The target is a putative zinc ribbon domain-containing protein from unclassified candidate division Zixibacteria, possibly just one domain of it.

Target sequence (residues written without a prefix): MPTSICKACARLMKEKEDFPRGNFDSDYCASCVDHKGNLKPRDIIRVNMIRYRVNNTGVSEEEAAEIVDNLMRSLPAWNKPKTPTT

Starting antibody Fv (heavy chain H: and light chain L:, each numbered sequentially): VH: QVQLQESGGGLVQPRGSLKLSCAASGFTFSKHHMNWVRQAPGKGLEWVARILNKNLNYATYYADSVRDRFTISRDDSQSMLYLQMNNLKTEDTGIYYCVREIYEFTLGYWGQGTTLTVSS VL: DIQLTQSPSSLAVSAGEKVTMNCKSSQNLLSEDLAIILLAWYRQKPGQSPKLLIYWGSNRFSGVPDRFTGSGSGTDFTLTISSVQAEDLAVYYCKQGRDYYTFGGGTKLEIK

In silico complex, binder last:
């Protein structure tokens, strides 16, 4: 099984279930794409990431939001290069 | 302002018992994991015990050196953290810090400490 | 058990110099599920409680001056102070958070 990091939420994709529809070439994990394989809206992914951390590590929602916002700023799906140099 | 104030330290003979307290203010106590960390005179830091928040059912964890002798507990209604220490040994001597965990697995806010001396 | 080895055990430098200190872990400190490095750095000035400097390997805690930089990954970590000041006289500890909590033995920084 290939191992990959989701470019939208940083989740490690190492099990078959982590890859959308069994696509081991996917840049995104199964929870970050909809049933058609399209990347979900940023706000939906953000809420899911916050919920996951609150439930699994017990951090407050406020701390989880700060953590998630900082993480998402650095991820390829959300960290787009600005306009080309003139 | 986050404030943590430890109390209850003192001089105890070996095999004695003592209970430490930590009064917390300036944050919602029940939402945070809490820890005790100690420091022997002239030595480094040693984590002692952790108690999780209400959301994770107050689960407790202990360093091997204190397991079965120390009990961490909390009272969220009074914003208090406790450490019951039994069968004390001279190596338990040190400053005991109350620590609020922040983010994930980070010992963020520290009290000023209370000193325990175990001496025969 | 995860052991942390800090080096050097002590050093003395002049104000304004760059300081680098190291922390080596017996195990990888990456949390794959959370995508964070479970390594933090603390400063303890004489007679004071420890203060958090760096969390998750490289994130500065609120209020920490940007002369403090945490770096490294896997098992090898570095705290750098780009221009040491007199108030940086302290012992510096690394701490792992992957398996309970363990601190390194500390690096004592003295200012000449």
């Amino acid at each position: 099984m290939p191992t990959s990091i989701c470019k939208a939420c940083a989740r490690l994709m190492k099990e078959k279930e982590d890859f959308p529809r069994g696509n081991f070439d996917s840049d995104y994990c199964a929870s970050c794409v909809d049933h058609k394989g399209n990347l979900k809206p940023r706000d939906i992914i953000r809420v899911n990431m916050i919920r996951y951390r609150v439930n699994n590590t017990g951090v407050s929602e406020e701390e989880a939001a700060e953590i998630v916002d900082n993480l998402m700023r650095s991820l390829p799906a959300w960290n787009k290069p600005k306009t080309p140099t003139t | 302002q986050v404030q943590l104030q430890e109390s209850g330290g003192g001089l105890v003979q070996p095999r004695g018992s003592l209970k430490l307290s930590c009064a917390a203010s300036g944050f919602t106590f029940s939402k945070h994991h809490m820890n005790w960390v100690r420091q022997a005179p002239g030595k480094g830091l040693e984590w002692v015990a952790r108690i999780l928040n209400k959301n994770l059912n107050y689960a407790t964890y202990y360093a091997d050196s204190v397991r079965d002798r120390f009990t961490i507990s909390r009272d969220d209604s009074q914003s208090m953290l406790y450490l019951q220490m039994n069968n004390l040994k001279t190596e338990d001597t040190g400053i005991y810090y109350c620590v609020r965990e922040i983010y994930e697995f980070t010992l963020g806010y520290w009290g000023q400490g209370t000193t325990l001396t175990v001496s025969s | 058990d995860i052991q942390l080895t800090q080096s050097p055990s002590s050093l003395a430098v002049s104000a304004g110099e760059k300081v680098t200190m190291n922390c080596k872990s017996s195990q990888n400190l990456l949390s794959e599920d959370l995508a964070i490095i479970l390594l933090a750095w603390y400063r303890q000035k004489p007679g004071q409680s420890p203060k958090l400097l760096i969390y998750w390997g490289s994130n500065r805690f609120s209020g920490v001056p940007d002369r403090f930089t945490g770096s490294g990954s896997g098992t090898d970590f570095t705290l750098t102070i780009s221009s040491v000041q007199a108030e940086d006289l302290a012992v510096y500890y690394c701490k792992q958070g992957r398996d309970y909590y363990t601190f390194g033995g500390g690096t004592k920084l003295e200012i000449k």

Every structure and binding outcome here is a computed prediction, and none has been measured.

The first step is L:L34Q in CDR-L1, and this variant is predicted to associate less readily than the starting design, our reference. A hydrophobic side chain becomes a polar amide, but neither antibody docks convincingly, so we have no reliable contacts to explain the difference.

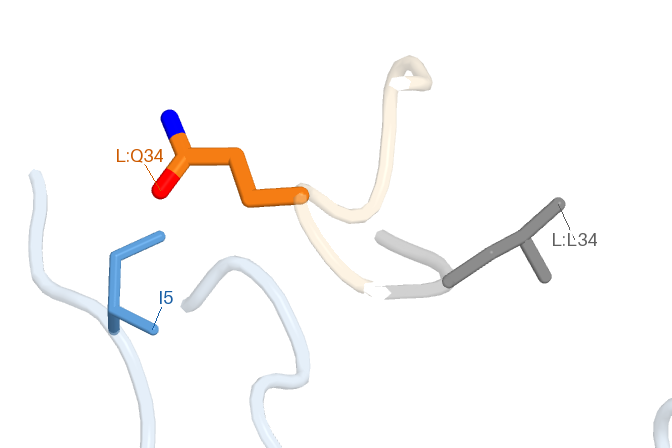
L:L34Q with target I5, the old binder laid onto the new pose; in the close-ups the old side chain is gray, the new one orange and target residues blue. The close-ups each come from a single predicted structure, whose polar contacts are dashed; the description keeps to bonds found in a majority of the models.

Next come H:Y103Q and H:F105W in CDR-H3, which give a weaker predicted binder than the reference. One aromatic ring is removed and another enlarged. The docking is still uncertain, and we cannot apportion the loss between the two mutations.

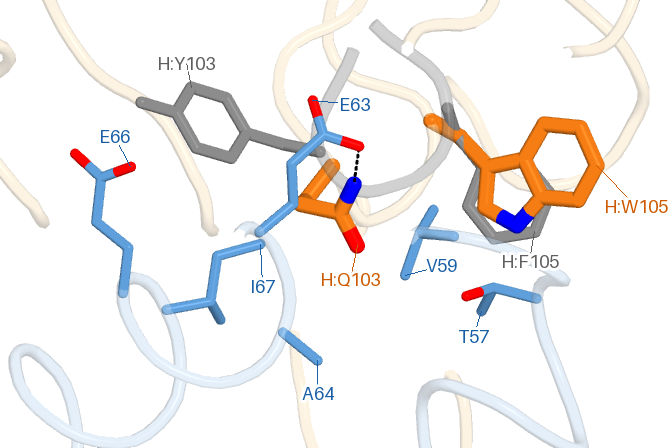
H:Y103Q and H:F105W with target T57, V59, E63, A64, E66 and I67.

The third step combines H:I102K in CDR-H3 with L:N59E in CDR-L2. According to the structural model, the pair increases binding, and a well-defined complex appears. H:K102 forms a salt bridge with E63 on a target helix, while L:E59 only grazes N70. A lysine suits this acidic surface and looks the likelier contributor, though neither mutation is tested alone. Both go forward in the new reference.

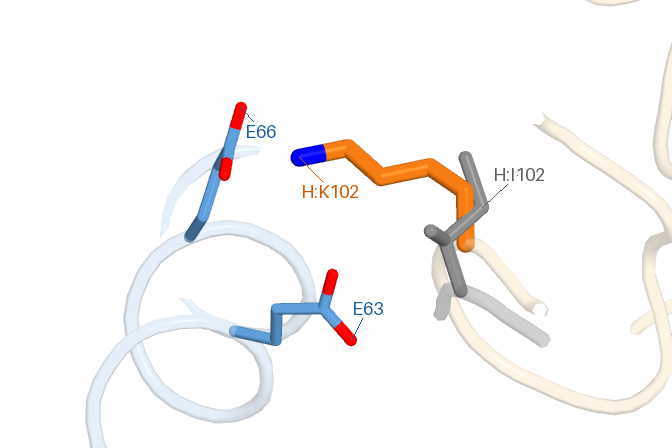
H:I102K with target E63 and E66.

With H:K31R in CDR-H1 and L:L34I, the antibody is predicted to associate far less readily than the reference. H:K31 lies against S60 and pairs with E62. L:L34 rests on Y52, R53 and T57, where a target helix runs into a loop, and makes a backbone hydrogen bond to R53. Both mutations preserve chemical character while changing shape, yet the variant has no dependable binding mode. Either could be responsible.

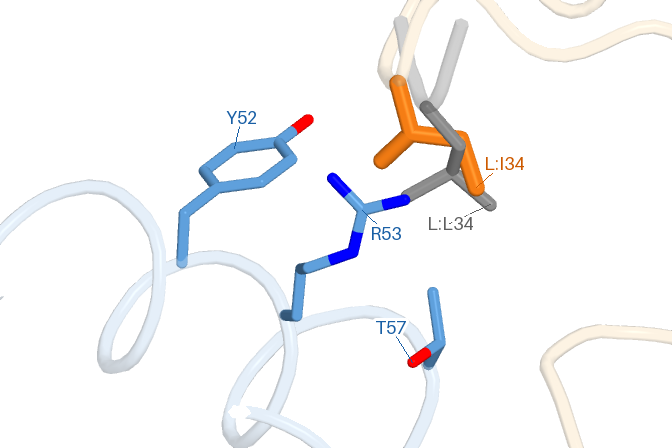
L:L34I with target Y52, R53 and T57.

Pairing H:R100I in CDR-H3 with L:L34M yields a much weaker predicted binder. Isoleucine cannot replace the salt bridge from H:R100 to E63, and methionine puts a longer, more flexible chain on the Y52, R53 and T57 patch. The model no longer places the antibody reliably, and this step alone cannot separate the two effects.

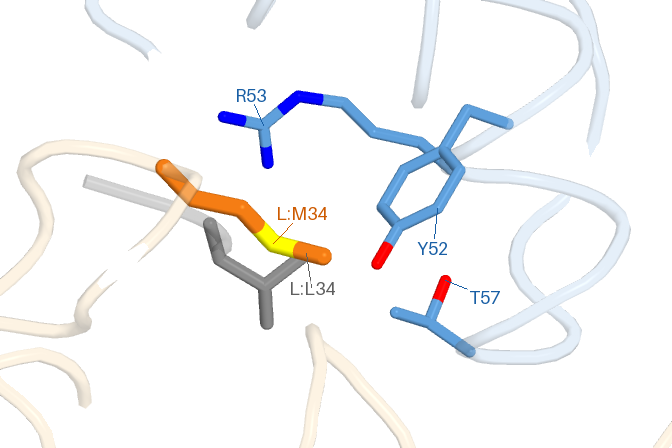
L:L34M with target Y52, R53 and T57.

Then comes L:L34S by itself, which in the model sharply decreases binding. The defined complex is lost. Serine retains the backbone that bonds to R53 but has little to lay against Y52 or T57, which suggests that the leucine side chain is needed to hold this contact together.

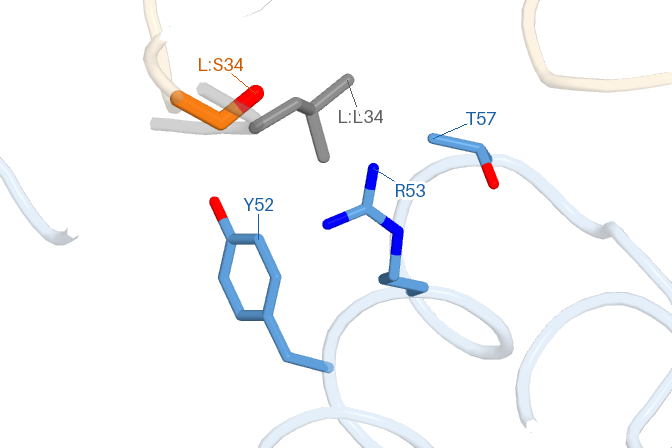
L:L34S with target Y52, R53 and T57, the variant laid onto the earlier design's pose.

The H:E104L variant, in CDR-H3, is expected to associate far less readily than the reference. The glutamate forms a salt bridge with R53, hydrogen-bonds to T57 and packs against T57, V59 and I67, tying together two target helices and the loop between them. Leucine could offer packing but neither polar interaction, which probably explains why no convincing complex remains.

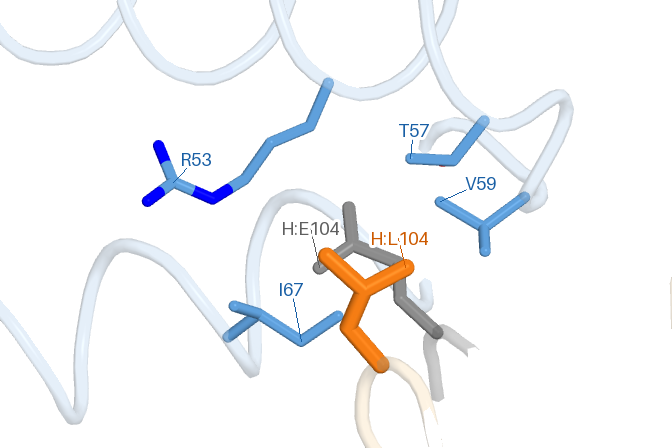
H:E104L with target R53, T57, V59 and I67.

Taken alone, L:L34M makes a far weaker predicted binder, with no settled docking. So this mutation suffices for a loss like the one seen alongside H:R100I, and the importance of H:R100 stays open. Methionine is hydrophobic and close to leucine in size, so the patch at Y52, R53 and T57 seems to select for shape as well.

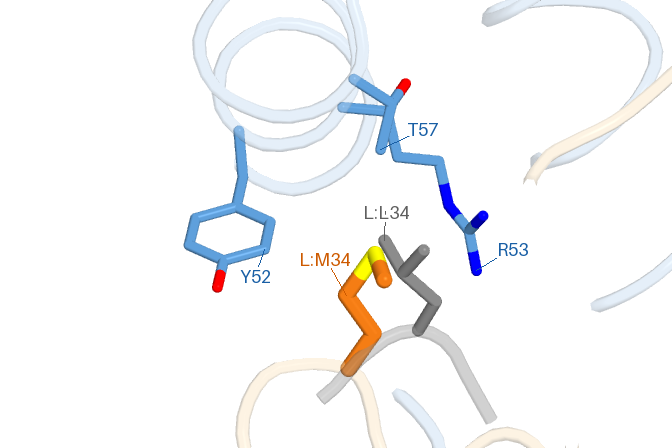
L:L34M with target Y52, R53 and T57.

The next step joins H:K102S with L:D33E in CDR-L1, and the model has binding falling steeply. Serine gives up the salt bridge to E63, while glutamate lengthens a side chain that hydrogen-bonds to Y52 and packs against it. The docking becomes unreliable. Losing the lysine is a tempting explanation, since the complex first appeared when it arrived, but it is not isolated here.

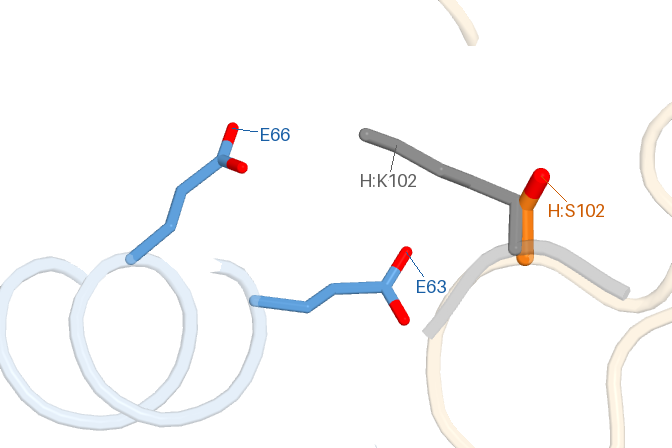
H:K102S with target E63 and E66.

With H:H33S in CDR-H1, the antibody is predicted to associate more readily than the reference. The histidine touches G58 and hydrogen-bonds to the backbone of T57, whereas the serine bonds to the backbone of G58. CDR-H2 also becomes more involved: H:R50 takes over the T57 backbone, H:N53 packs against G58, and H:L56 meets target N55. I read this as a smaller side chain letting the target loop settle against the heavy chain. This variant becomes the reference.

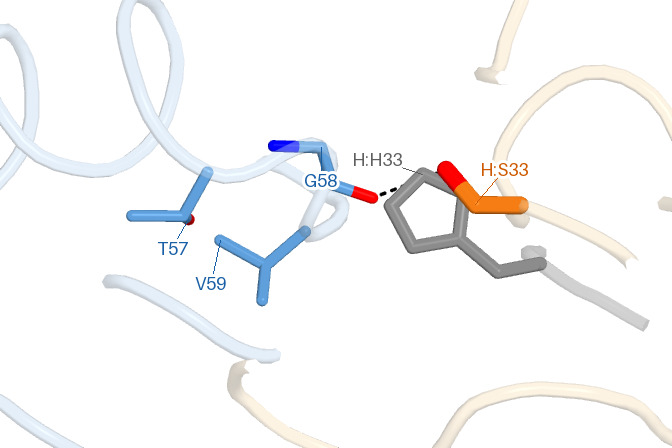
H:H33S with target T57, G58 and V59.

On that background, L:L34A is a much weaker predicted binder. A methyl group presumably cannot cover Y52, R53 and T57 as leucine does, and the model finds no trustworthy complex. The added heavy-chain contacts apparently do not compensate.

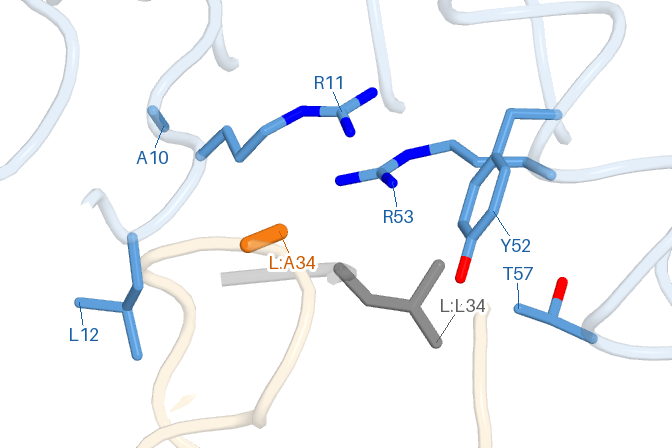
L:L34A with target A10, R11, L12, Y52, R53 and T57.

Next is L:L34F, which according to the model decreases binding, though less drastically than alanine. The complex holds and the ring packs against Y52 and R53, but the T57 contact and the backbone hydrogen bond to R53 are gone. Phenylalanine seems to supply enough surface to stay docked without seating as leucine does.

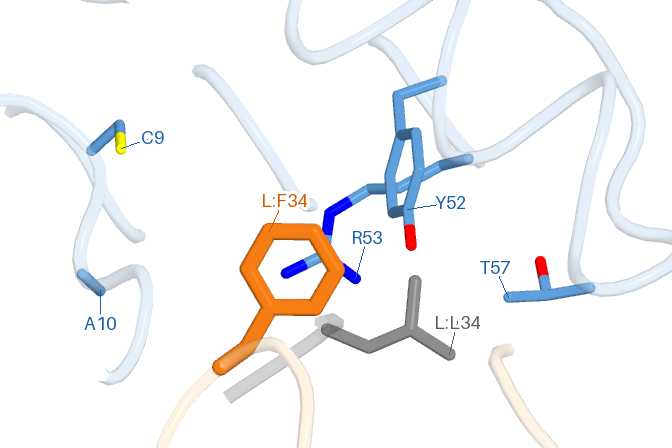
L:L34F with target C9, A10, Y52, R53 and T57.

The H:E104Y variant is predicted to associate far less readily than the reference, and its placement becomes uncertain. Tyrosine can hydrogen-bond, but it is bulky and has no charge to pair with R53. Taken with the leucine result, this points to a need for a carboxylate that reaches R53 and T57 while fitting beside V59 and I67.

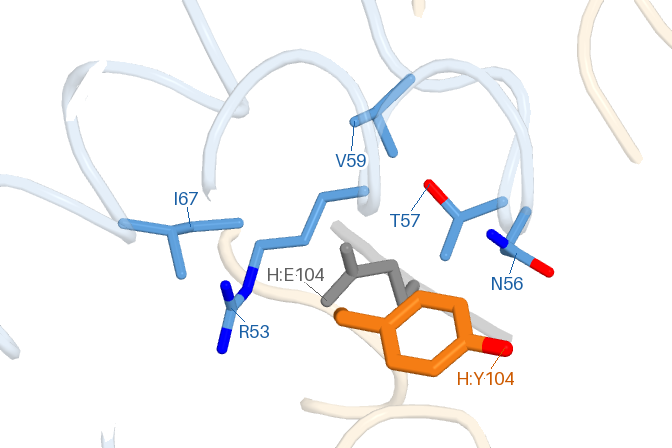
H:E104Y with target R53, N56, T57, V59 and I67.

L:W56F, in CDR-L2, gives a far stronger predicted binder than the reference. Both rings pack against I67, and the only contact gained is elsewhere, between H:L56 and T57. The smaller ring may let the antibody sit more comfortably on the helix, but the contacts do not really account for a gain this large. The mutation is carried into the new reference.

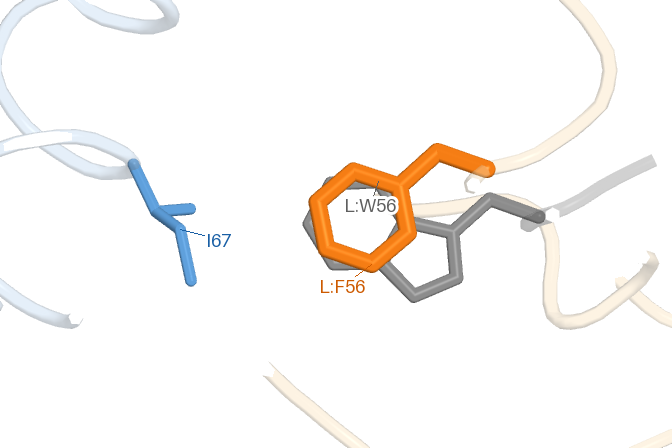
L:W56F with target I67.

Back in CDR-H2, H:N53K greatly decreases modelled binding. Like the asparagine, the lysine packs against G58 and hydrogen-bonds to its backbone, but the antibody shifts on the target. Hydrogen bonds to the target backbone are lost from H:S33 to G58, from H:R50 to T57 and from H:N55 to V54. The long side chain probably keeps its own contact at its neighbours' expense.

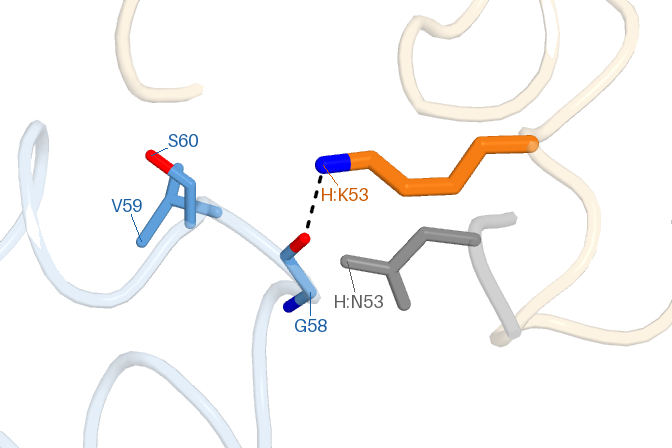
H:N53K with target G58, V59 and S60.

Combining H:N55R in CDR-H2 with L:D33E gives a variant predicted to associate about as readily as the reference. The arginine trades the hydrogen bond to the V54 backbone for packing on V54 and a hydrogen bond to target N55. L:E33 keeps the packing against Y52 and adds a hydrogen bond to it. That L:D33E is tolerated here adds suspicion to H:K102S in the earlier pair, although the background has changed. Neither mutation is kept.

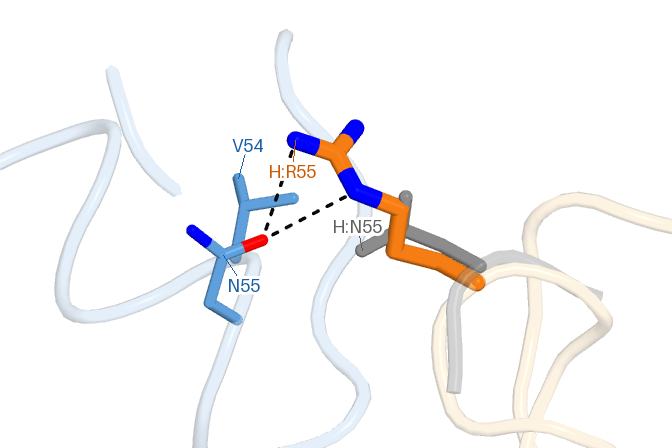
H:N55R with target V54 and N55.

H:N55R on its own is essentially no different from the reference in predicted binding. The arginine makes the same exchange at V54 and N55, and L:E32 gains a salt bridge with K14, to no net benefit. The two mutations of the previous step therefore each look roughly neutral, and the reference stands.

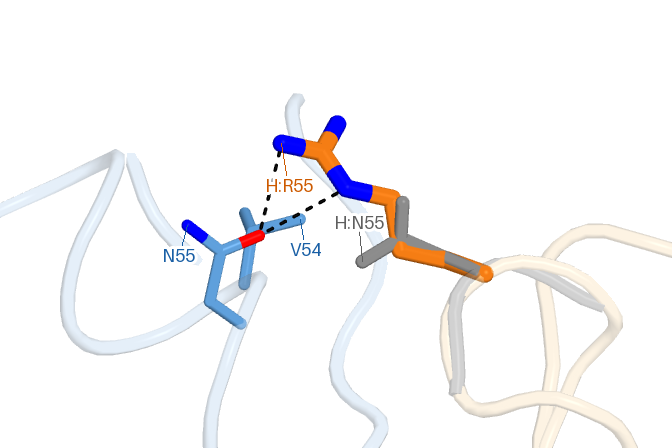
H:N55R with target V54 and N55.

The best design overall carries H:H33S, H:I102K, L:W56F and L:N59E. It has a confidently modelled interface and is predicted to bind far better than the starting antibody.

Final sequence: VH: QVQLQESGGGLVQPRGSLKLSCAASGFTFSKHSMNWVRQAPGKGLEWVARILNKNLNYATYYADSVRDRFTISRDDSQSMLYLQMNNLKTEDTGIYYCVREKYEFTLGYWGQGTTLTVSS VL: DIQLTQSPSSLAVSAGEKVTMNCKSSQNLLSEDLAIILLAWYRQKPGQSPKLLIYFGSERFSGVPDRFTGSGSGTDFTLTISSVQAEDLAVYYCKQGRDYYTFGGGTKLEIK

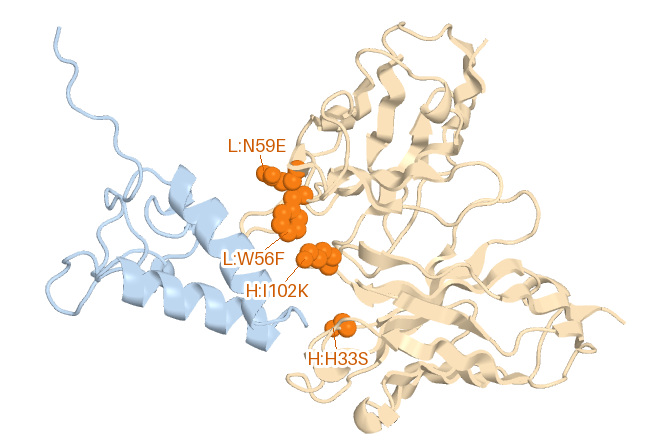
The whole final complex, with the target pale blue, the binder pale orange and the side chains that differ from the start as orange spheres.

The predictions favor a binder that grips the target's helix, loop and second helix from Y52 to L71. At the centre they want glutamate at H:104, pairing with R53 and hydrogen-bonding to T57, and leucine at L:34, fitted against Y52, R53 and T57. They favor positive charge facing E63, supplied by H:R100 and H:K102, though neither is tested in isolation. Aromatic side chains cover the second helix, with H:Y103 against E63, E66 and I67, and phenylalanine much preferred to tryptophan at L:56 over I67. The loop backbone at T57 and G58 is best met by compact polar residues, serine at H:33 and asparagine at H:53, with H:R50 reaching in beside them.

The changes to avoid are uncharged replacements like leucine or tyrosine at H:104, smaller, unbranched or aromatic substitutes at L:34, and a long lysine at H:53. H:55 and L:33 appear more forgiving, but the extra contacts made by longer side chains there bring no predicted gain in binding.